Trial edits to a nanobody against a bacterial DJ-1/PfpI family protein

The target is a DJ-1/PfpI family protein from bacteria, and the binder is a nanobody.

Target sequence: MRAGDFDAVFYPGGHGPLWDLAEDAQSIALIEKTFAAKKPPALVCHAPGVLRHAKAPGGEPLVKGRKVTGFTNSEEEGVQLTQVVPFLVEDMLKTNGGEYPKGADWAPFVLTDGALVTGQNPASSEPAAKAMLQLLG

Starting binder sequence: QVQLQESGGGLVQPGGSLRLSCAASGDISDVLYGGWYRQSPGKQRELVATIDIDYNPFHVYSVKGRFTISRENAKNAWYLQMNSLKPEDTGVYYCHAIYEGGARSWGQGTQVTVSS

Every effect on binding described here, like every structure, comes from a computer model's prediction and not from a laboratory measurement.

Trial 1 made the edits Y33V, F58L and R104K in the binder, whose residues are numbered straight along the chain. With all three, binding was predicted to weaken, so the starting sequence stayed as the working design. Y33, in the first binding loop (CDR1), had rested against the target's F71, V79, W106 and P122; V33 kept only W106. In CDR3, R104 had held the backbone of the target's G78 with a side-chain hydrogen bond, and K104 made only slight contact there. L58, in CDR2, still met the target's H15, W19 and L81, as F58 had. A likely reason for the loss is size: valine is much smaller than tyrosine and has no aromatic ring to spread over those neighbors. The three edits were not separated, though.

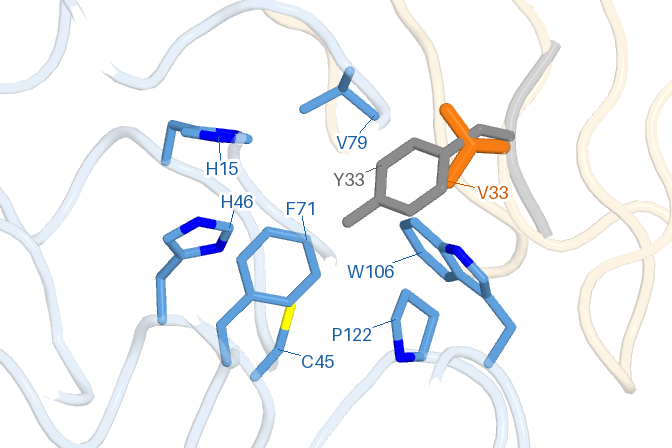
Y33V in close-up, with the old side chain in gray, the new one in orange and the target's residues, including F71, V79, W106 and P122, in blue. The close-ups each come from a single predicted structure, whose polar contacts are dashed; the discussion ignores those that don't recur across predictions.

Trial 2 paired F58Y with G102Y. Compared with the working design, the pair was predicted to reduce affinity for the target by a large margin, and neither edit was kept. F58 sat among the target's H15, W19 and L81, while G102, in CDR3, only grazed W106. With both tyrosines present, the model could not settle on a way for the binder to dock, so there are no new contacts to compare. One possibility is that the bulk of a tyrosine did not fit where glycine had been, but the trial cannot say which edit mattered more.

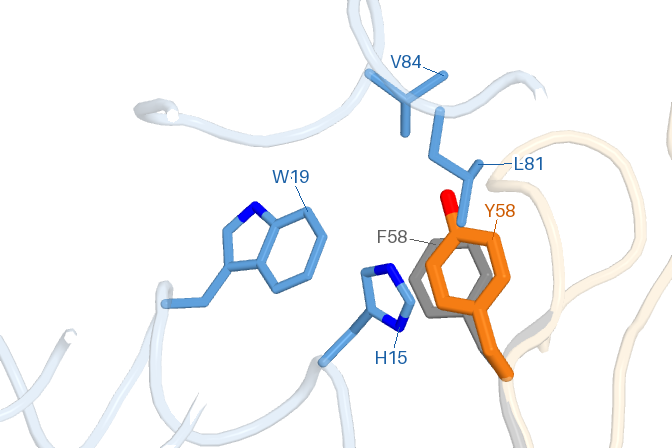
F58Y laid onto the earlier design's pose, near the target's H15, W19, L81 and V84.

Trial 3 combined L32I in CDR1 with I53E and N56S in CDR2. The working design was predicted to remain the better binder of the target, and it went forward unchanged. I32 touched the same target residues as L32 had: W106, P122 and A123. E53 stayed against P122, where I53 had been. N56 had used its side chain to hydrogen-bond to the backbone of the target's G13 while resting on G14, and S56 kept only faint contact with both. D52 gained a contact with P122. The charge of E53 probably suited the nonpolar P122 less well than isoleucine did, though the lost hydrogen bond at 56 may have counted too.

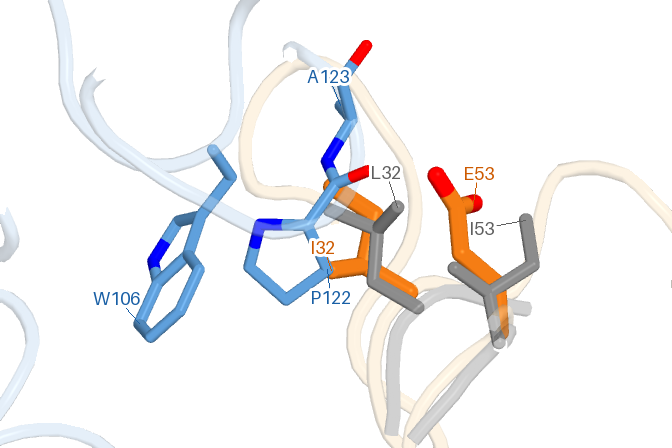
L32I and I53E beside the target's W106, P122 and A123.

Trial 4 made D54H in CDR2 and E100V in CDR3. With both in place, the binder was predicted to outperform the working design, and the pair was carried forward. D54 had hydrogen-bonded to the target's S125. H54 kept that bond, added one to the backbone of P122, and lay against both residues. V100 stayed against the target's A123 but no longer against P108, and N56 lost its hydrogen bond to G13. Taking a negative charge away from nonpolar A123 may have helped, as may the extra bonding at 54; the trial does not tell them apart.

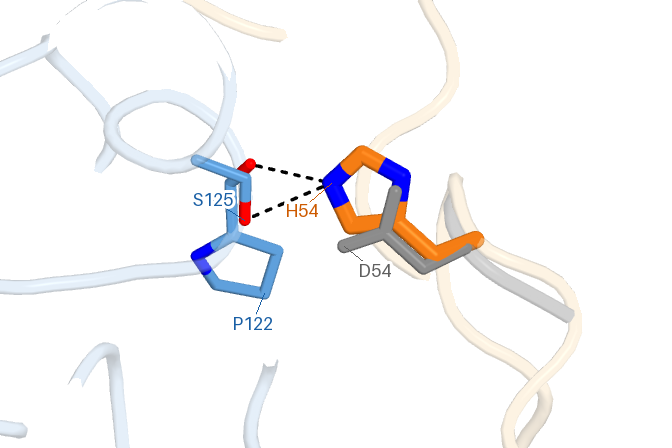
D54H beside the target's P122 and S125.

Trial 5 added N56L, G101Y and R104K to that new working design. Should the binder carry these edits, its affinity for the target was predicted to rise, and all three were kept. At 101, in CDR3, the binder's backbone went on hydrogen-bonding with the backbone of the target's W106, while the new tyrosine side chain covered A107 and P108. L56 made only light contact with the target's P12, G13 and G14. K104 gave up the hydrogen bond to G78 and brushed W106 instead, and F58 lost a contact with V84. The clearest gain was at 101, where a large aromatic side chain probably added contact that glycine could not. R104K had also been part of the losing set in trial 1, so its own effect is unclear.

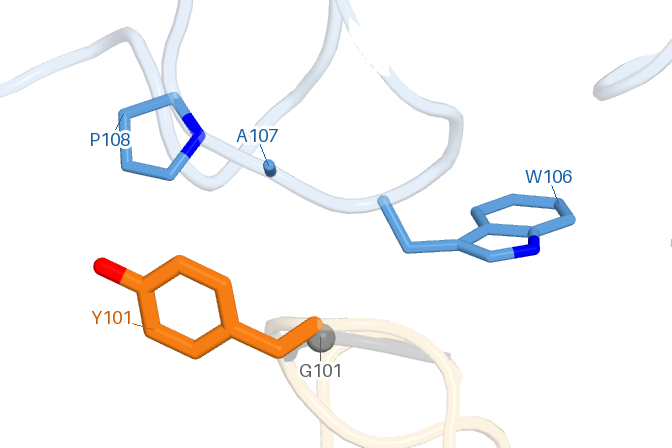
G101Y beside the target's W106, A107 and P108.

Trial 6 changed three CDR2 positions at once: D52W, H54V and F58I. With these edits, binding was predicted to weaken greatly, and the working design stayed as it was. Before the change, D52 touched the target's P122, H54 bonded to S125 and to the backbone of P122, and F58 filled the space by H15, W19 and L81. Afterward the model gave no dependable placement for the binder. Valine's side chain cannot form hydrogen bonds, so the loss of those made by H54 is one plausible cause among three edits.

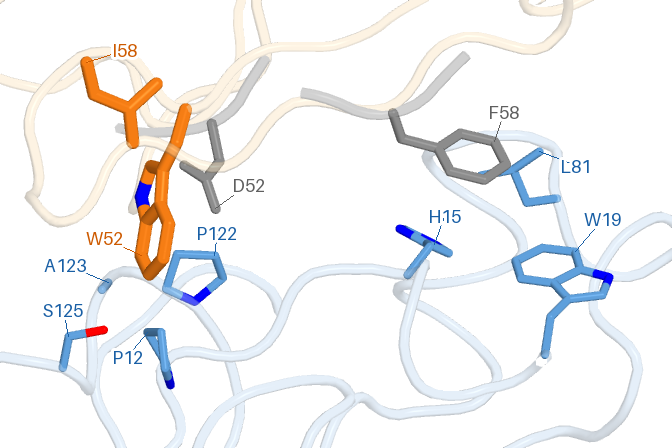
D52W and F58I laid onto the earlier design's pose, near the target's H15, W19, L81 and P122.

Trial 7 made L32V, H54D and Y99W, the second of which restored the starting residue at 54. Compared with the working design, the set was predicted to enhance affinity for the target, and it was carried forward. V32 kept the target's P122 but let go of W106 and A123. D54 kept the hydrogen bond to S125 and lost the rest of what H54 had made. W99, in CDR3, touched W106 as lightly as Y99 had, and L56 gained a contact with G13. On balance the listed contacts shrank, so they do not explain the improvement.

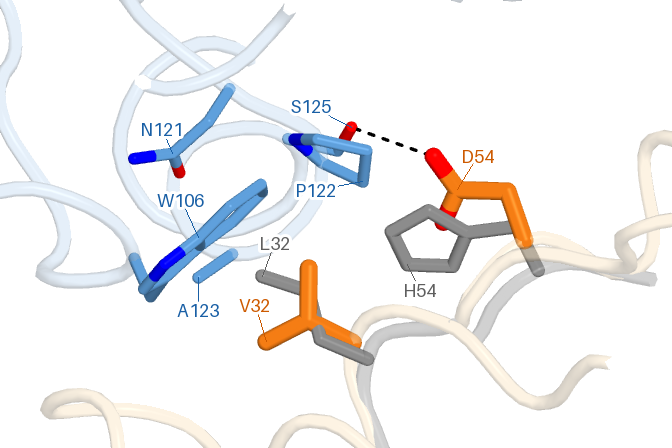
L32V and H54D near the target's W106, P122, A123 and S125.

Trial 8 tested D54L with F58L. The working design was predicted to stay the better binder of the target, and neither leucine was kept. L54 lost the hydrogen bond to the target's S125, though it lay against S125 and P12. L58 held on to H15 and L81 but not W19, and L56 lost its contact with G13. Leucine has no side-chain group that can hydrogen-bond, which may be part of the cost at 54; the smaller contact at 58 could be the rest.

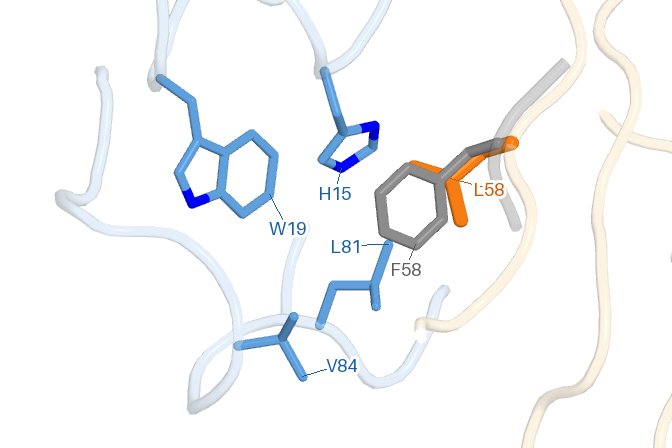
F58L beside the target's H15, W19, L81 and V84.

Trial 9 combined D54E, F58L and I98L. With the three in place, the binder was predicted to underperform the working design badly, and they were dropped. D54 had bonded to the target's S125, F58 had met H15, W19 and L81, and I98, in CDR3, had rested on W106. The model found no pose it could trust for the edited binder. All three replacements look mild: E54 keeps the charge on a longer side chain, and L98 is the same size as isoleucine with a different branching. The missing aromatic ring at 58 may have contributed, but nothing here isolates it.

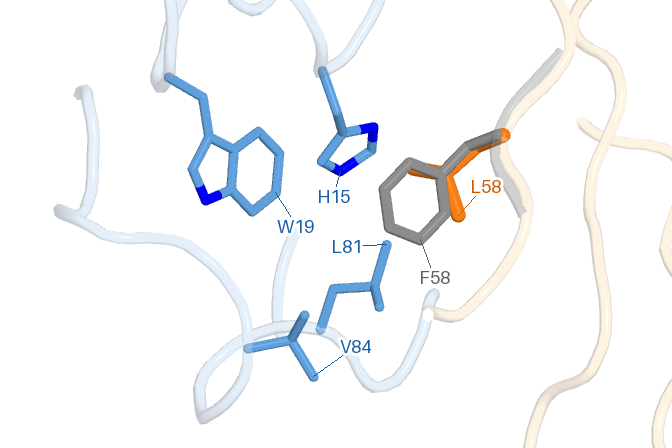
F58L laid onto the earlier design's pose, near the target's H15, W19, L81 and V84.

Trial 10 made V32T, D54V and F58M. Should the binder carry these, its affinity for the target was predicted to fall steeply, so the working design was unchanged. V32 had touched the target's P122, D54 had bonded to S125, and F58 had covered H15, W19 and L81. None of these contacts can be followed into the edited binder, because its docking was left uncertain. Threonine is close to valine in size but more polar, perhaps a poorer match for P122, and the other two edits may have done as much harm or more.

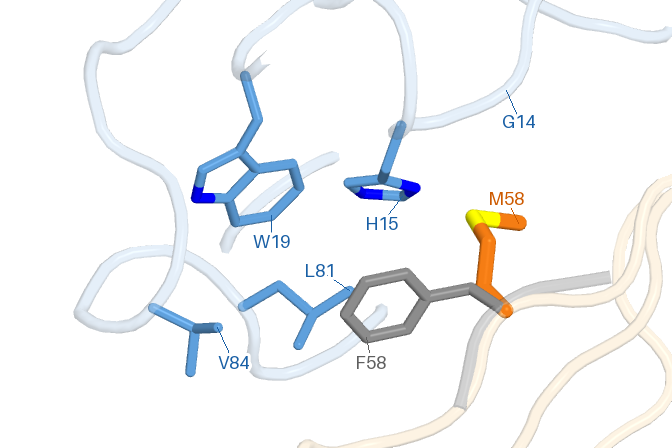
F58M laid onto the earlier design's pose, near the target's H15, W19 and L81.

Trial 11 brought together F58K, Y101I and K104V. With these edits, binding was predicted to weaken greatly, and none was kept. F58 had its usual place against the target's H15, W19 and L81, Y101 covered A107 and P108 while its backbone bonded to W106, and K104 only skimmed W106. The model offered no reliable pose afterward. Lysine puts a positive charge where an uncharged aromatic ring had been, a likely mismatch, although the loss of the tyrosine at 101 may also have mattered.

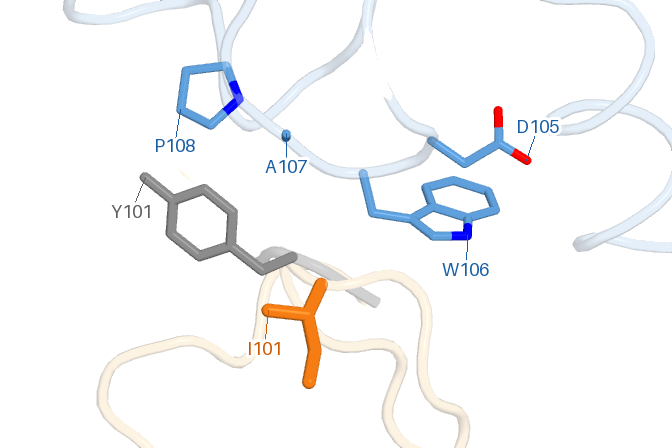
Y101I laid onto the earlier design's pose, near the target's W106, A107 and P108.

Trial 12 made V32I, F58H and I98F. Compared with the working design, the set was predicted to reduce affinity for the target sharply, and it was set aside. The residues replaced had touched P122 (V32), H15, W19 and L81 (F58), and W106 (I98) on the target. Again the model could not place the edited binder with confidence. Histidine is aromatic like phenylalanine, but it is smaller and more polar, which may suit position 58 less well.

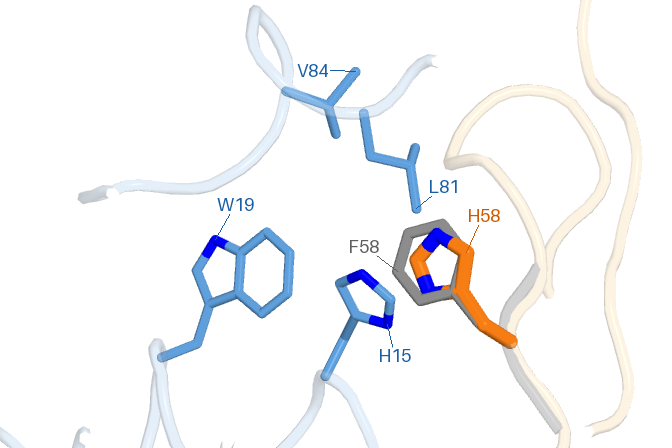
F58H laid onto the earlier design's pose, near the target's H15, W19, L81 and V84.

Trial 13 tried D52K, F58Y and I98S. The working design was predicted to be by far the better binder of the target, and it was retained. D52 had touched the target's P122, F58 had met H15, W19 and L81, and I98 had rested on W106. How the edited binder would sit on the target was left unresolved. Serine is small and polar, so it probably offered W106 much less than isoleucine did, but the reversed charge at 52 and the tyrosine at 58 were changed at the same time.

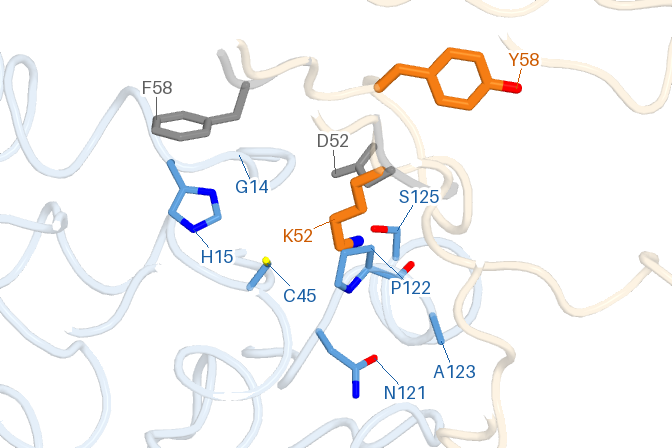
D52K and F58Y laid onto the earlier design's pose, near the target's H15, P122 and S125.

Trial 14 made V32I, L56S and V100Y. With them in place, the binder was predicted to fall far short of the working design, and they were rejected. This time the model did give a clear pose. I32 kept the target's P122 and added A123, Y100 touched P108 and A123 just as V100 had, and S56 exchanged its contacts with P12 and G13 for a side-chain hydrogen bond to the backbone of G13. These contacts do not account for so large a drop.

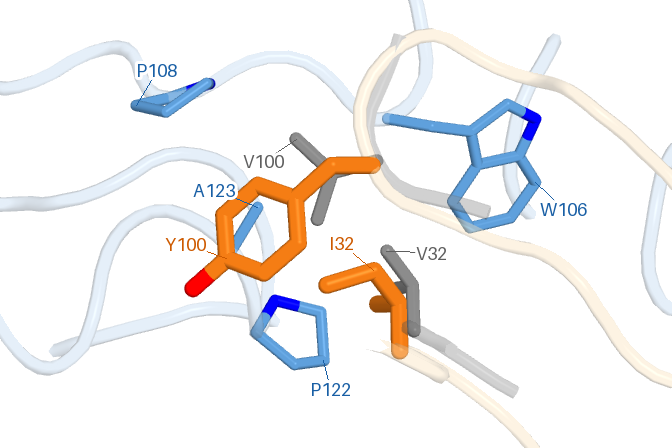
V100Y and V32I beside the target's W106, P108, P122 and A123.

Trial 15 returned to I98L and Y101I, this time as a pair. Should the binder carry both, its affinity for the target was predicted to fall heavily, and neither was adopted. I98 had rested on the target's W106, and Y101 had covered A107 and P108 while its backbone bonded to W106. No trustworthy pose came with the change. Isoleucine lacks tyrosine's aromatic ring, so it may have covered A107 and P108 less well, though the share due to I98L is unknown.

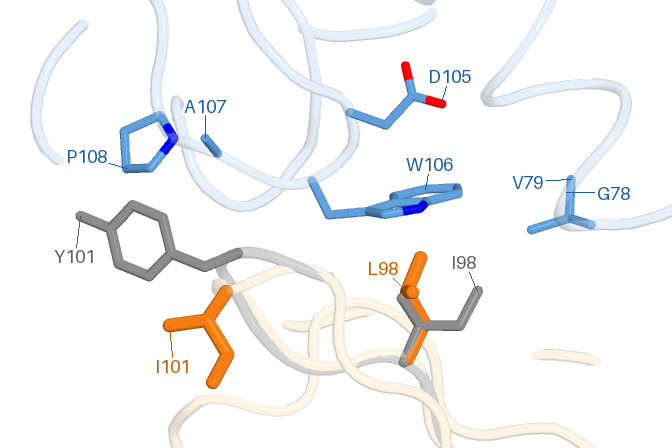
I98L and Y101I laid onto the earlier design's pose, near the target's W106, A107 and P108.

The best design overall was therefore the one set in trial 7. It differs from the start by L32V, N56L, Y99W, E100V, G101Y and R104K, and it was predicted to bind far better than the starting sequence.

Final binder sequence: QVQLQESGGGLVQPGGSLRLSCAASGDISDVVYGGWYRQSPGKQRELVATIDIDYLPFHVYSVKGRFTISRENAKNAWYLQMNSLKPEDTGVYYCHAIWVYGAKSWGQGTQVTVSS

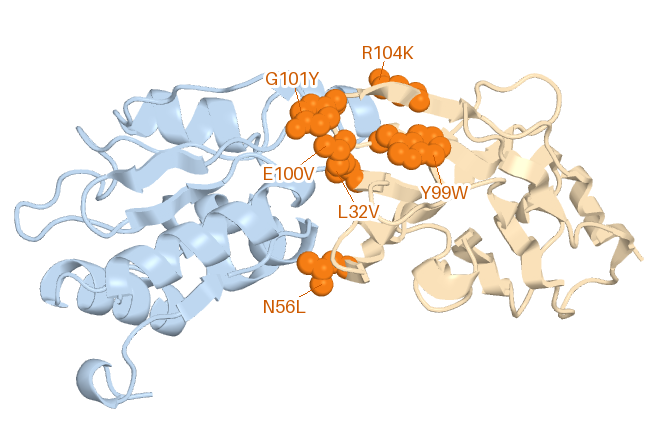
The whole final complex, with the target in pale blue, the binder in pale orange and the side chains that differ from the start as orange spheres.

What does this target want from a binder? The predictions favor a large aromatic residue at 58, set against the target's H15, W19 and L81. Leucine, isoleucine, methionine, histidine, lysine and tyrosine all appeared there in losing sets, but always with other edits, so phenylalanine is the safest choice and not a proven need. They also favor tyrosine at 33, which reaches F71, V79, W106 and P122, and tyrosine at 101, which covers A107 and P108 while the backbone bonds to W106.

At 54, a side chain that can hydrogen-bond to S125 looks best. Aspartate and histidine both served in improved designs, while valine, leucine and even the longer glutamate came with losses. Isoleucine at 98, against W106, is worth keeping, since leucine, phenylalanine and serine all arrived in losing sets. Near P122, small changes at 32 are hard to read: valine was part of a gain, while isoleucine and threonine were not. Valine at 100 and leucine at 56 belonged to improved designs, and serine at 56 lost both times.

The predictions advise against charge at 53 or 58, tryptophan or lysine at 52, and tyrosine at 100 or 102, each with the doubt that comes from edits made together. Finally, contacts are only a partial guide: one gain came with fewer of them, and one large loss came with most of them intact.